User: The target is a Peptidase S24-like protein from Eubacterium, and the binder is a nanobody, each numbered sequentially along its chain.
Target sequence: MRTKRIQLAEMLPYMVEKLDAQGQVIFTVAGRSMMPTLRDRVDRACIVGAPDCLSKYDMPLYIRDSGQYVLHRVVKVSIDGTYVLRGDHQYFSEPGIRQDQIIGVVKGFWRGGHYISCQNPWYRLYCRIWWLFYPLRYVVLRARGHMGRLMKKTNKNS
Starting nanobody, the first working design: QVQLVESGGGLVQPGGSLRLSCAASGFTFSIAIMGWYRQAPGKQRELVARFILMRSAYYADSVKGRFTISGDNAKNTVYLQMNSLKPEDTAVYYCNAREAVADENVEGDDYWGQGTQVTVSS

Structure prediction before any mutation:
Amino acid sequence: MRTKRIQLAEMLPYMVEKLDAQGQVIFTVAGRSMMPTLRDRVDRACIVGAPDCLSKYDMPLYIRDSGQYVLHRVVKVSIDGTYVLRGDHQYFSEPGIRQDQIIGVVKGFWRGGHYISCQNPWYRLYCRIWWLFYPLRYVVLRARGHMGRLMKKTNKNS
Amino acid sequence: QVQLVESGGGLVQPGGSLRLSCAASGFTFSIAIMGWYRQAPGKQRELVARFILMRSAYYADSVKGRFTISGDNAKNTVYLQMNSLKPEDTAVYYCNAREAVADENVEGDDYWGQGTQVTVSS
């Protein structure tokens, strides 16, 4: 928990070194932004070096201009060569992510002890279905966020 | 104590070249991004170049093709090679470093050097 967060902050040079030296690194996912696909502190992902360009549905590890490094999903490849990224559990999209910000990309992941390649046809179908239902998830997640702000406001007034 | 020390500025004629360097020390966390910004008199500070994880470079459109950022991981130092300098490149050049952060709700700490003057003049 706390030890994992401190270790993760120190892990970036290690991850980059492993990617450069061995071509891959295996990492336990932290955070809820990729739920339900990757469960917080349960599922492991195999990350390989960034390809020359990403495709829709790829899960890159990337670094924001703010110094944060994050694992999300490509939901659009823009004409200018930038990416729109979004966590599977988020309704906000992050446009304008450049190729030079990409550290690596998920090759596959372990779910319930089973390895799932990102090239698996059933996984690729799941990605399309998840993407198609985004408008519904947007409405639901936006409504939950609104209710959460109302509850937070009520607690603050207490 | 975190320090960024710039050097290599000076006076140069149009079309000339300069090489800036920025040495970083005192960091307890990984540096995610090192970069160069510049500020001309009466103008706001603007991005010149970024060097992401000592691997990937990004350039402002105004300097693309003329400036090159590079680094020496062993010395925690980045360089800005400035070629084909123009009078409009005259500014104080600042080194910047942004720490890496795993928490998506917290921005990395941001550090600045003292600046080095670059003057492009006949």
Structures and outcomes alike are computed, not measured: a model builds each interface and a scoring step predicts the effect on binding. The first step is the mutation Tyr58Asn, in CDR2. What does it do?

Advisor: The modelled interface improves, and Asn58 is carried forward. The binder's Tyr58 lies against the target's Arg98. Asn58 instead hydrogen-bonds to the target's Asp100, while neighbouring Ser56 loses its own contact with Asp100. A likely reason is that a small polar side chain suits this charged patch better than a bulky aromatic ring.

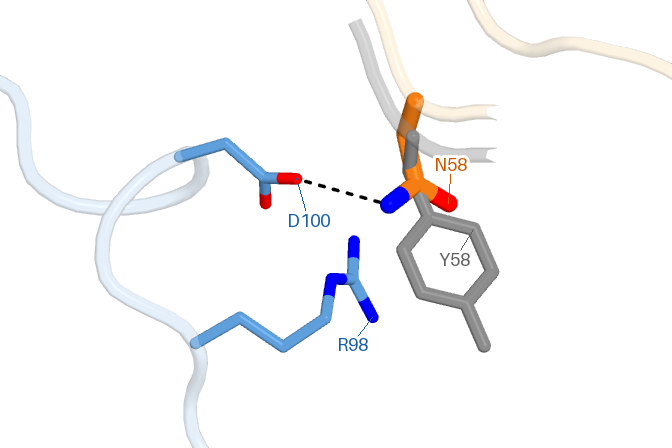
Tyr58Asn, with the old side chain in gray, the new one in orange and the target's Arg98 and Asp100 in blue. Throughout, dashed lines are the polar contacts of just the one model drawn; some don't hold up in repeat predictions, and the text doesn't count them.

User: The next step is Ala102Asp, in CDR3. How does it fare?

Advisor: It makes next to no difference to the predicted binding, so Ala102 stays. The alanine touches the target's Leu8 and Tyr69. Asp102 keeps both, reaches Ala9 and adds a side-chain hydrogen bond to the backbone of Leu8. Perhaps the new bond is offset by the cost of placing a charge among largely nonpolar neighbours.

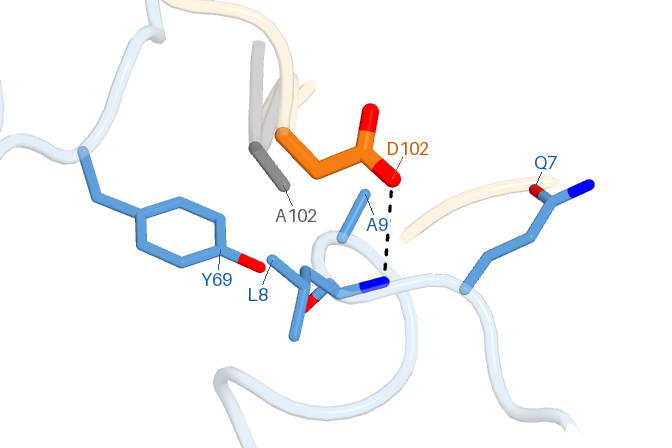
Ala102Asp beside the target's Gln7, Leu8, Ala9 and Tyr69.

User: What about Arg50Asp, in CDR2?

Advisor: The modelled interface deteriorates badly, and Arg50 is kept. Arg50 forms a salt bridge with the target's Asp65, although it also sits near the like-charged Arg98. With Asp50 the model no longer settles on a reliable placement, so there are no new contacts to interpret. Reversing the charge probably swaps attraction to Asp65 for repulsion.

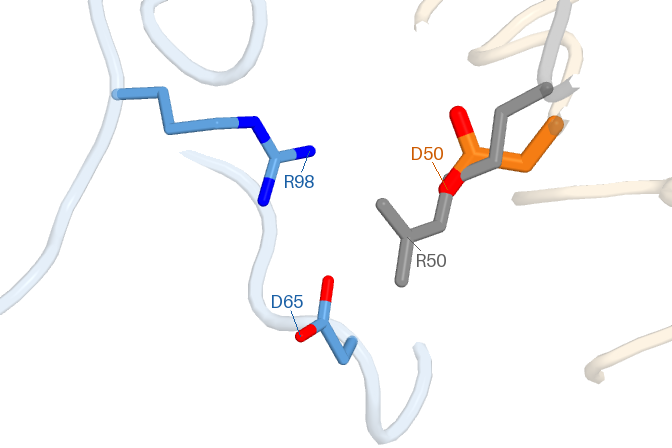
Arg50Asp near the target's Asp65 and Arg98.

User: Now Leu53Ile, also in CDR2?

Advisor: The prediction hardly moves, and Leu53 remains. Leu53 nestles against Leu12, Ile63 and Ile103 of the target; Ile53 holds on only to Ile63. Even so, isoleucine is equally greasy and about the same size, which may be why the change is tolerated.

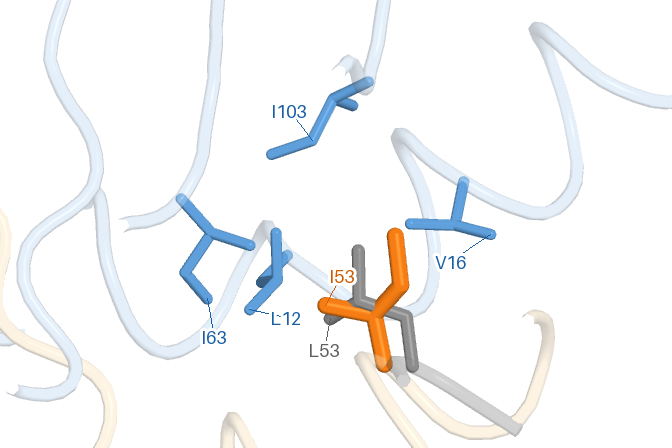
Leu53Ile among the target's Leu12, Val16, Ile63 and Ile103.

User: Val101Ile, in CDR3, is the following step. Does it change anything?

Advisor: Not noticeably: the modelled interface holds level, and Val101 stays. Its backbone pairs by hydrogen bonds with the backbone of the target's Gly67 and Tyr69. Ile101 preserves that pairing and also touches Gln68. The extra contact brings no predicted gain, perhaps because the main interaction here belongs to the backbone.

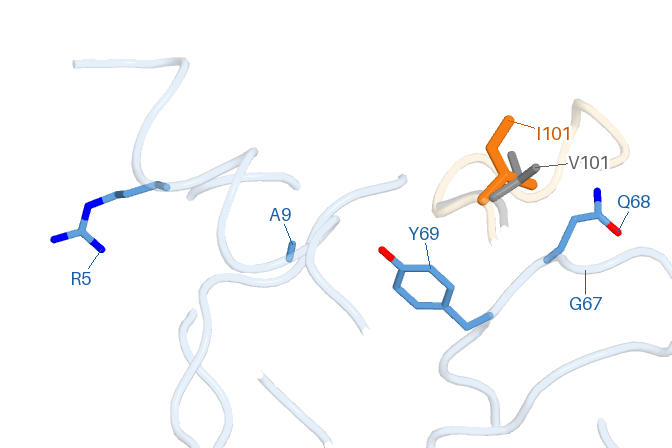
Val101Ile alongside the target's Arg5, Ala9, Gly67, Gln68 and Tyr69.

User: Back to position 53, this time with Leu53Thr. What is the result?

Advisor: A steep predicted loss, so Leu53 is retained. The leucine's contacts are again Leu12, Ile63 and Ile103, all greasy target residues. With Thr53, the model finds no dependable way to dock the nanobody. Threonine is smaller and more polar, so it probably fills this pocket poorly, whereas isoleucine is accepted.

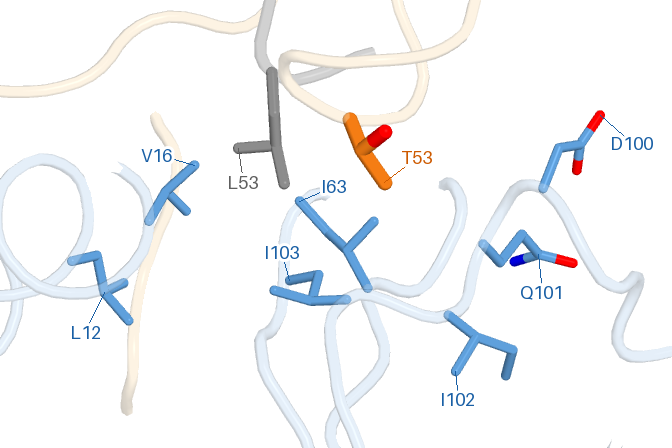
Leu53Thr near the target's Leu12, Val16, Ile63, Asp100, Gln101, Ile102 and Ile103.

User: Next is Ile31Arg, in CDR1. What happens?

Advisor: The modelled interface improves, and Arg31 joins the working design. Ile31 has no steady contact with the target, but Arg31 lies on Pro13 and hydrogen-bonds to Tyr14. Other binder residues shift too: Ile33 now meets Ile63, Leu53 meets Tyr69, and Ser56 bonds to the backbone of Asp100. Ser30, Ala32 and Ala102 each lose a contact. The gain plausibly comes from a long, polar side chain reaching a surface that isoleucine left unused.

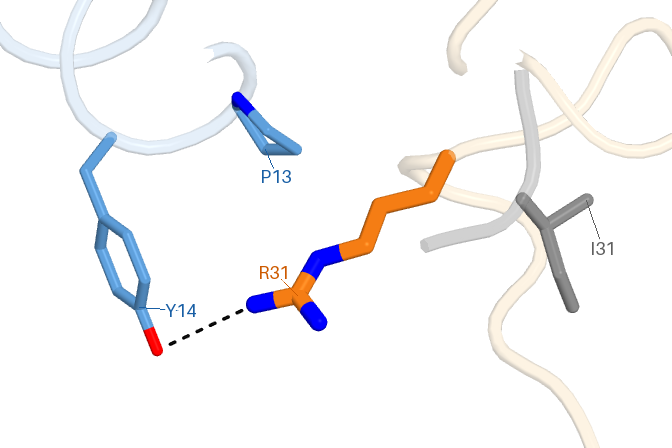
Ile31Arg beside the target's Pro13 and Tyr14.

User: Asn105Asp, in CDR3, comes next. Any effect?

Advisor: No meaningful one in the prediction, and Asn105 stays. It only grazes the target's Gln68, and Asp105 has no lasting contact at all. Elsewhere, Ala102 regains Leu8 and Glu104 hydrogen-bonds to Ser33, without a net benefit. A side chain this far out probably has little influence.

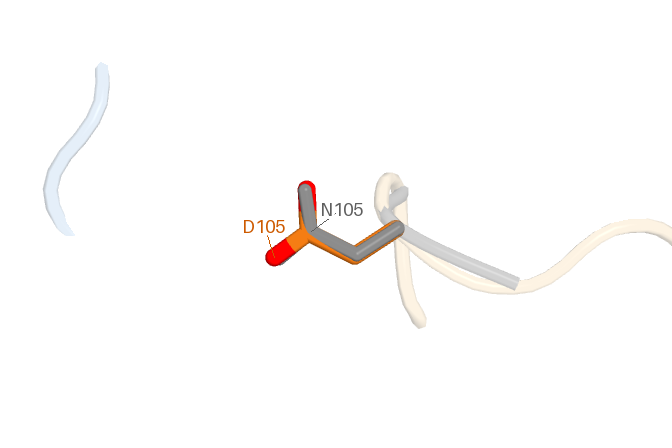
Asn105Asp, with no target residue close enough to be drawn.

User: How does Arg55Ser, in CDR2, turn out?

Advisor: The predicted strength is essentially unchanged, so Arg55 is kept. That is surprising from the contacts: Arg55 rests on Val16, forms a salt bridge with Asp20 and hydrogen-bonds to the backbone of Ile103, while Ser55 scarcely reaches Val16. Ser56 and Glu104 lose hydrogen bonds as well. Leu53 does gain Val16, which may compensate in part, but the contacts do not fully account for the result.

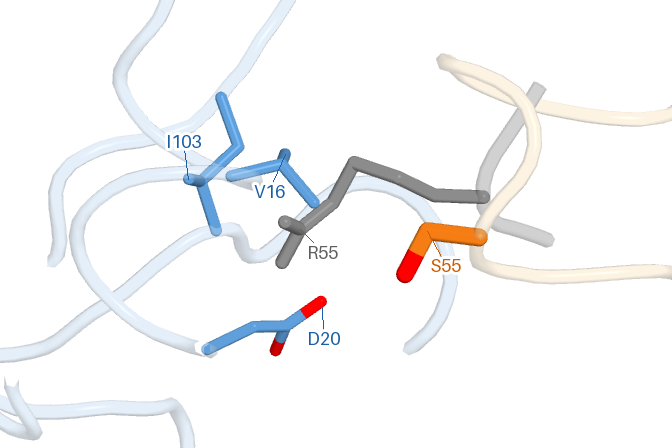
Arg55Ser near the target's Val16, Asp20 and Ile103.

User: At position 31, now arginine, the step is Arg31Lys. Is lysine equivalent?

Advisor: Nearly so: the modelled interface neither gains nor loses appreciably, and Arg31 stays. Lys31 still lies on Pro13 but gives up the hydrogen bond to Tyr14, and the backbone of Glu104 loses its bond to Gln68. Both side chains are long and positively charged, which may be what matters most here.

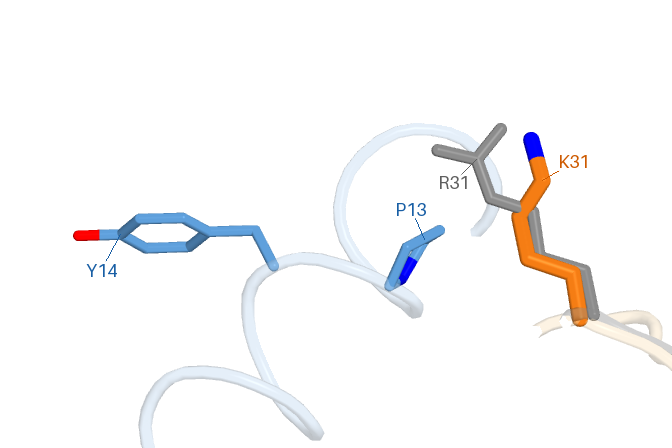
Arg31Lys beside the target's Pro13 and Tyr14.

User: Then Glu107Asp, in CDR3?

Advisor: It leaves the prediction about where it was, and Glu107 remains. Glu107 sits against the target's Ser66; Asp107 hydrogen-bonds to Gln68 instead, while the Glu104 backbone bond to Gln68 disappears. The charge is the same and only the length differs, so one polar contact may simply be traded for another.

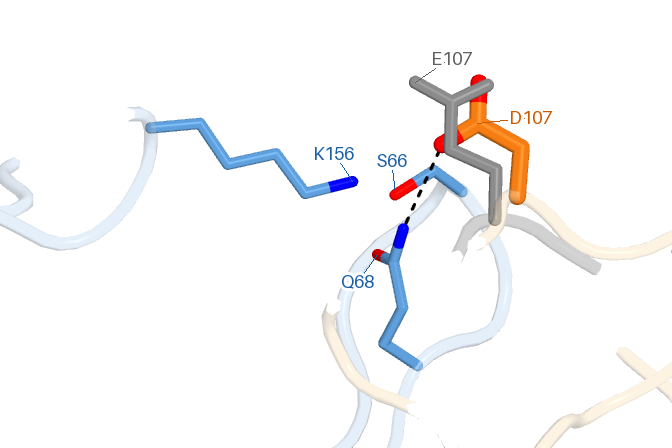
Glu107Asp near the target's Ser66, Gln68 and Lys156.

User: Position 105 again, with Asn105Lys. What does a positive charge do there?

Advisor: Very little: the computed binding stays level, and Asn105 is kept. Lysine, like asparagine, merely brushes Gln68. With aspartate also neutral here, the position seems indifferent to charge, probably because it sits at the margin of the contact.

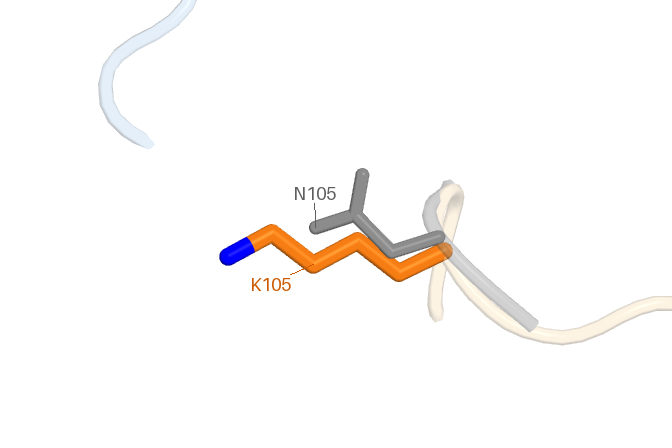
Asn105Lys, with no target residue close enough to be drawn.

User: The next mutation is Gly108Asp, late in CDR3. How does it do?

Advisor: The modelled interface deteriorates sharply, and Gly108 stays. The glycine's backbone hydrogen-bonds to the backbone of the target's Ser66. Asp108 keeps no steady contact. Glycine has no side chain, so the likeliest problem is that aspartate's added bulk and charge do not fit where the two backbones meet.

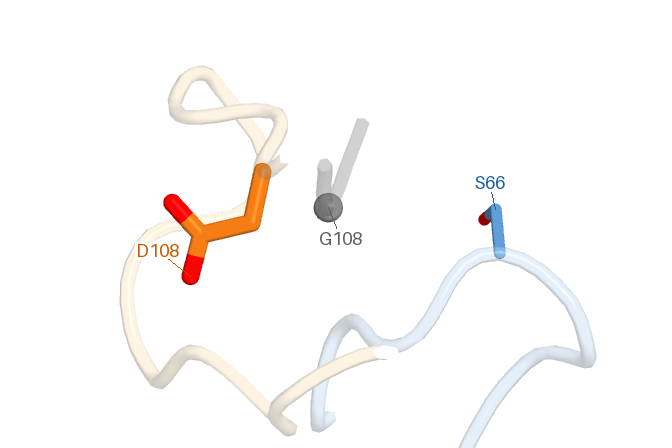
Gly108Asp beside the target's Ser66.

User: And Ala100Ile, in CDR3?

Advisor: Predicted binding weakens, so Ala100 is retained. Alanine touches only Tyr69, whereas Ile100 touches Leu12, Ile63 and Tyr69, and Ala102 regains Leu8. But Leu53 loses Tyr69, Asn58 loses its hydrogen bond to Asp100, and the Glu104 backbone loses Gln68. The larger side chain probably wins its own contacts by disturbing its neighbours'.

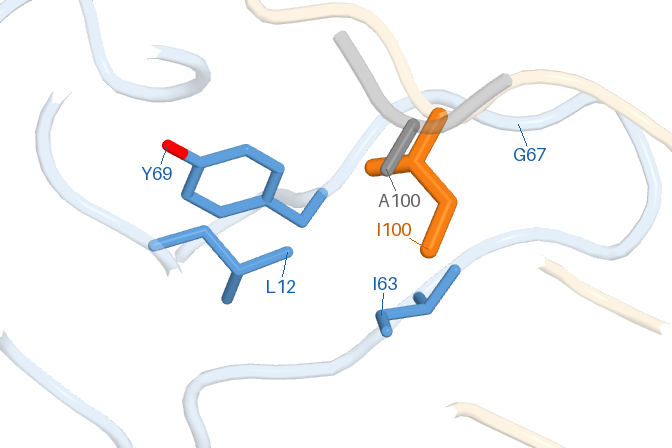
Ala100Ile among the target's Leu12, Ile63, Gly67 and Tyr69.

User: Phe29Ile, in CDR1, is the step after that. What is predicted?

Advisor: The modelled interface improves, and Ile29 enters the working design. Neither Phe29 nor Ile29 has a steady contact with the target, so the contacts do not explain the gain. An indirect effect through the shape of CDR1 is possible, but nothing here demonstrates it.

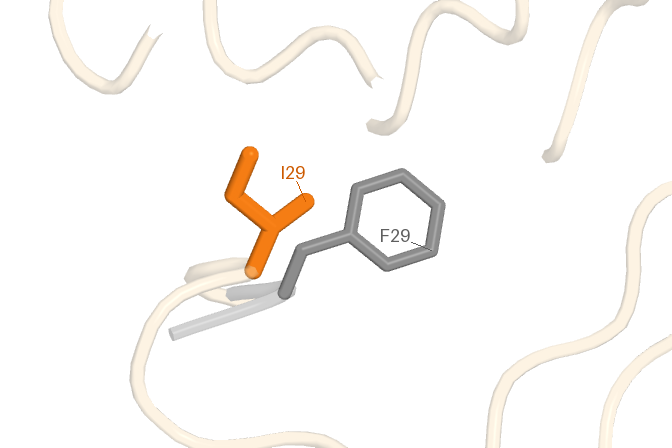
Phe29Ile, with no target residue close enough to be drawn.

User: Position 101 returns with Val101Leu. Does it behave like isoleucine?

Advisor: No, it is predicted to be worse, and Val101 stays. Leu101 keeps the backbone hydrogen bonds to Gly67 and Tyr69, so the listed contacts give no reason. Size alone cannot be the answer, since isoleucine is as large and was neutral. Valine and isoleucine both branch right beside the backbone and leucine does not, so shape may be the difference.

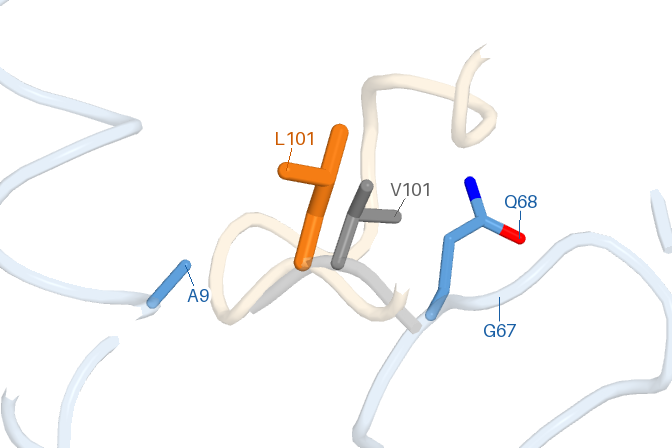
Val101Leu near the target's Ala9, Gly67 and Gln68.

User: What of Ile33Pro, in CDR1?

Advisor: It costs the modelled interface heavily, and Ile33 is kept. Ile33 touches Ile63 and Asp65; Pro33 keeps Ile63 but exchanges Asp65 for Gly67. Glu104 gains a hydrogen bond to Gln90, yet Arg55 loses Val16 and Asn58 loses Asp100. Proline is rigid, so it may force the loop into a shape that spoils contacts farther away.

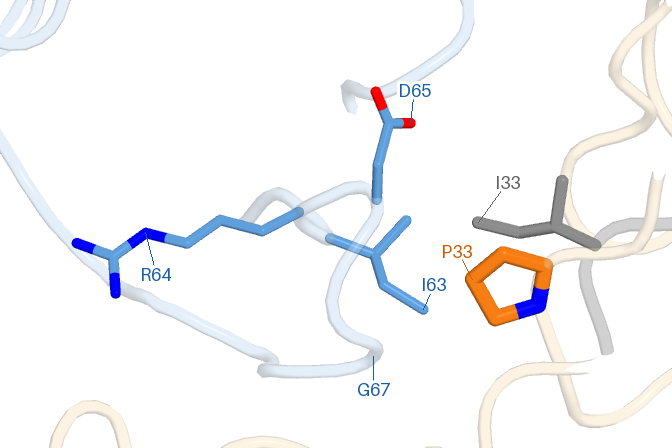
Ile33Pro beside the target's Ile63, Arg64, Asp65 and Gly67.

User: Position 58 is now asparagine, and the step is Asn58Lys. How does that compare?

Advisor: The prediction worsens, so Asn58 stays. Its hydrogen bond to Asp100 is lost, and Lys58 barely meets that residue despite the opposite charge. The target's positively charged Arg98 is close by, and may make lysine unwelcome.

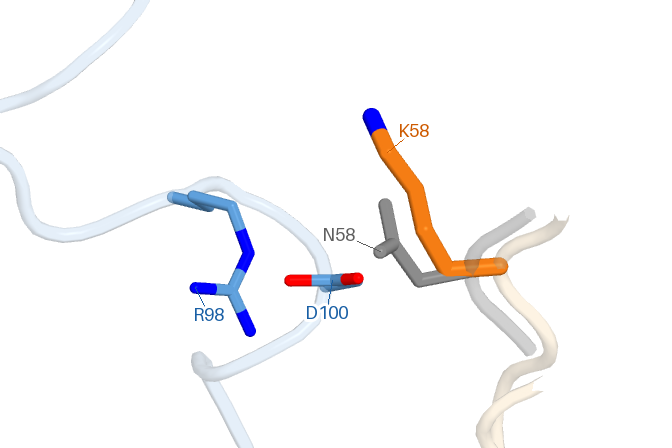
Asn58Lys near the target's Arg98 and Asp100.

User: Which design is the overall best, and what does this target want from a binder?

Advisor: The best is the starting nanobody with Phe29Ile/Ile31Arg/Tyr58Asn, predicted to be far better than the start.
Final nanobody: QVQLVESGGGLVQPGGSLRLSCAASGFTISRAIMGWYRQAPGKQRELVARFILMRSANYADSVKGRFTISGDNAKNTVYLQMNSLKPEDTAVYYCNAREAVADENVEGDDYWGQGTQVTVSS

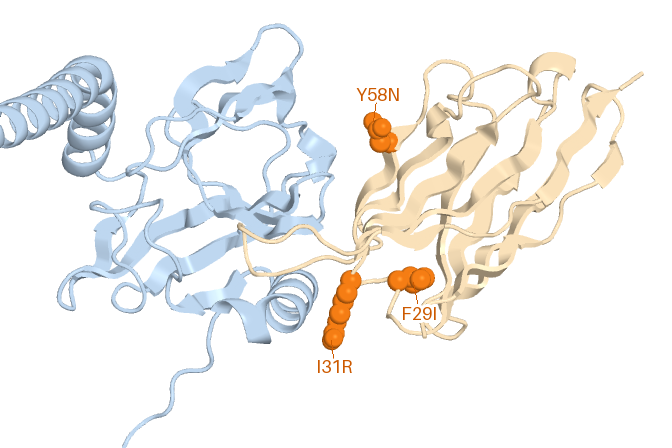
The whole final complex, with the target in pale blue, the nanobody in pale orange and the changed side chains as orange spheres.

The predictions favor a greasy centre with polar contacts around it. At 53, a leucine or isoleucine suits the target's Ile63 and its nonpolar neighbours; threonine does not. Ile33 also belongs to this centre, and proline should be avoided there. Ala100 is best left small.

In CDR3, the backbones of Val101 and Gly108 pair with Gly67, Tyr69 and Ser66. Position 101 accepts valine or isoleucine but not leucine, and 108 should stay glycine rather than take aspartate.

Around the edge, a long positive side chain at 31 suits the surface near Pro13; in the final model Arg31 also forms a salt bridge with Glu17. Asparagine at 58 suits Asp100 better than tyrosine or lysine. Arg50 should not become aspartate, though its salt bridge to Asp65 is absent from the final model, so the reason remains uncertain. Arg55 makes many contacts, yet serine scores about as well.

Positions 102, 105 and 107 tolerate the changes tried. Isoleucine at 29 helps for reasons the contacts do not show. Overall, the predictions reward fit over contact count: added contacts help little if neighbouring ones are lost.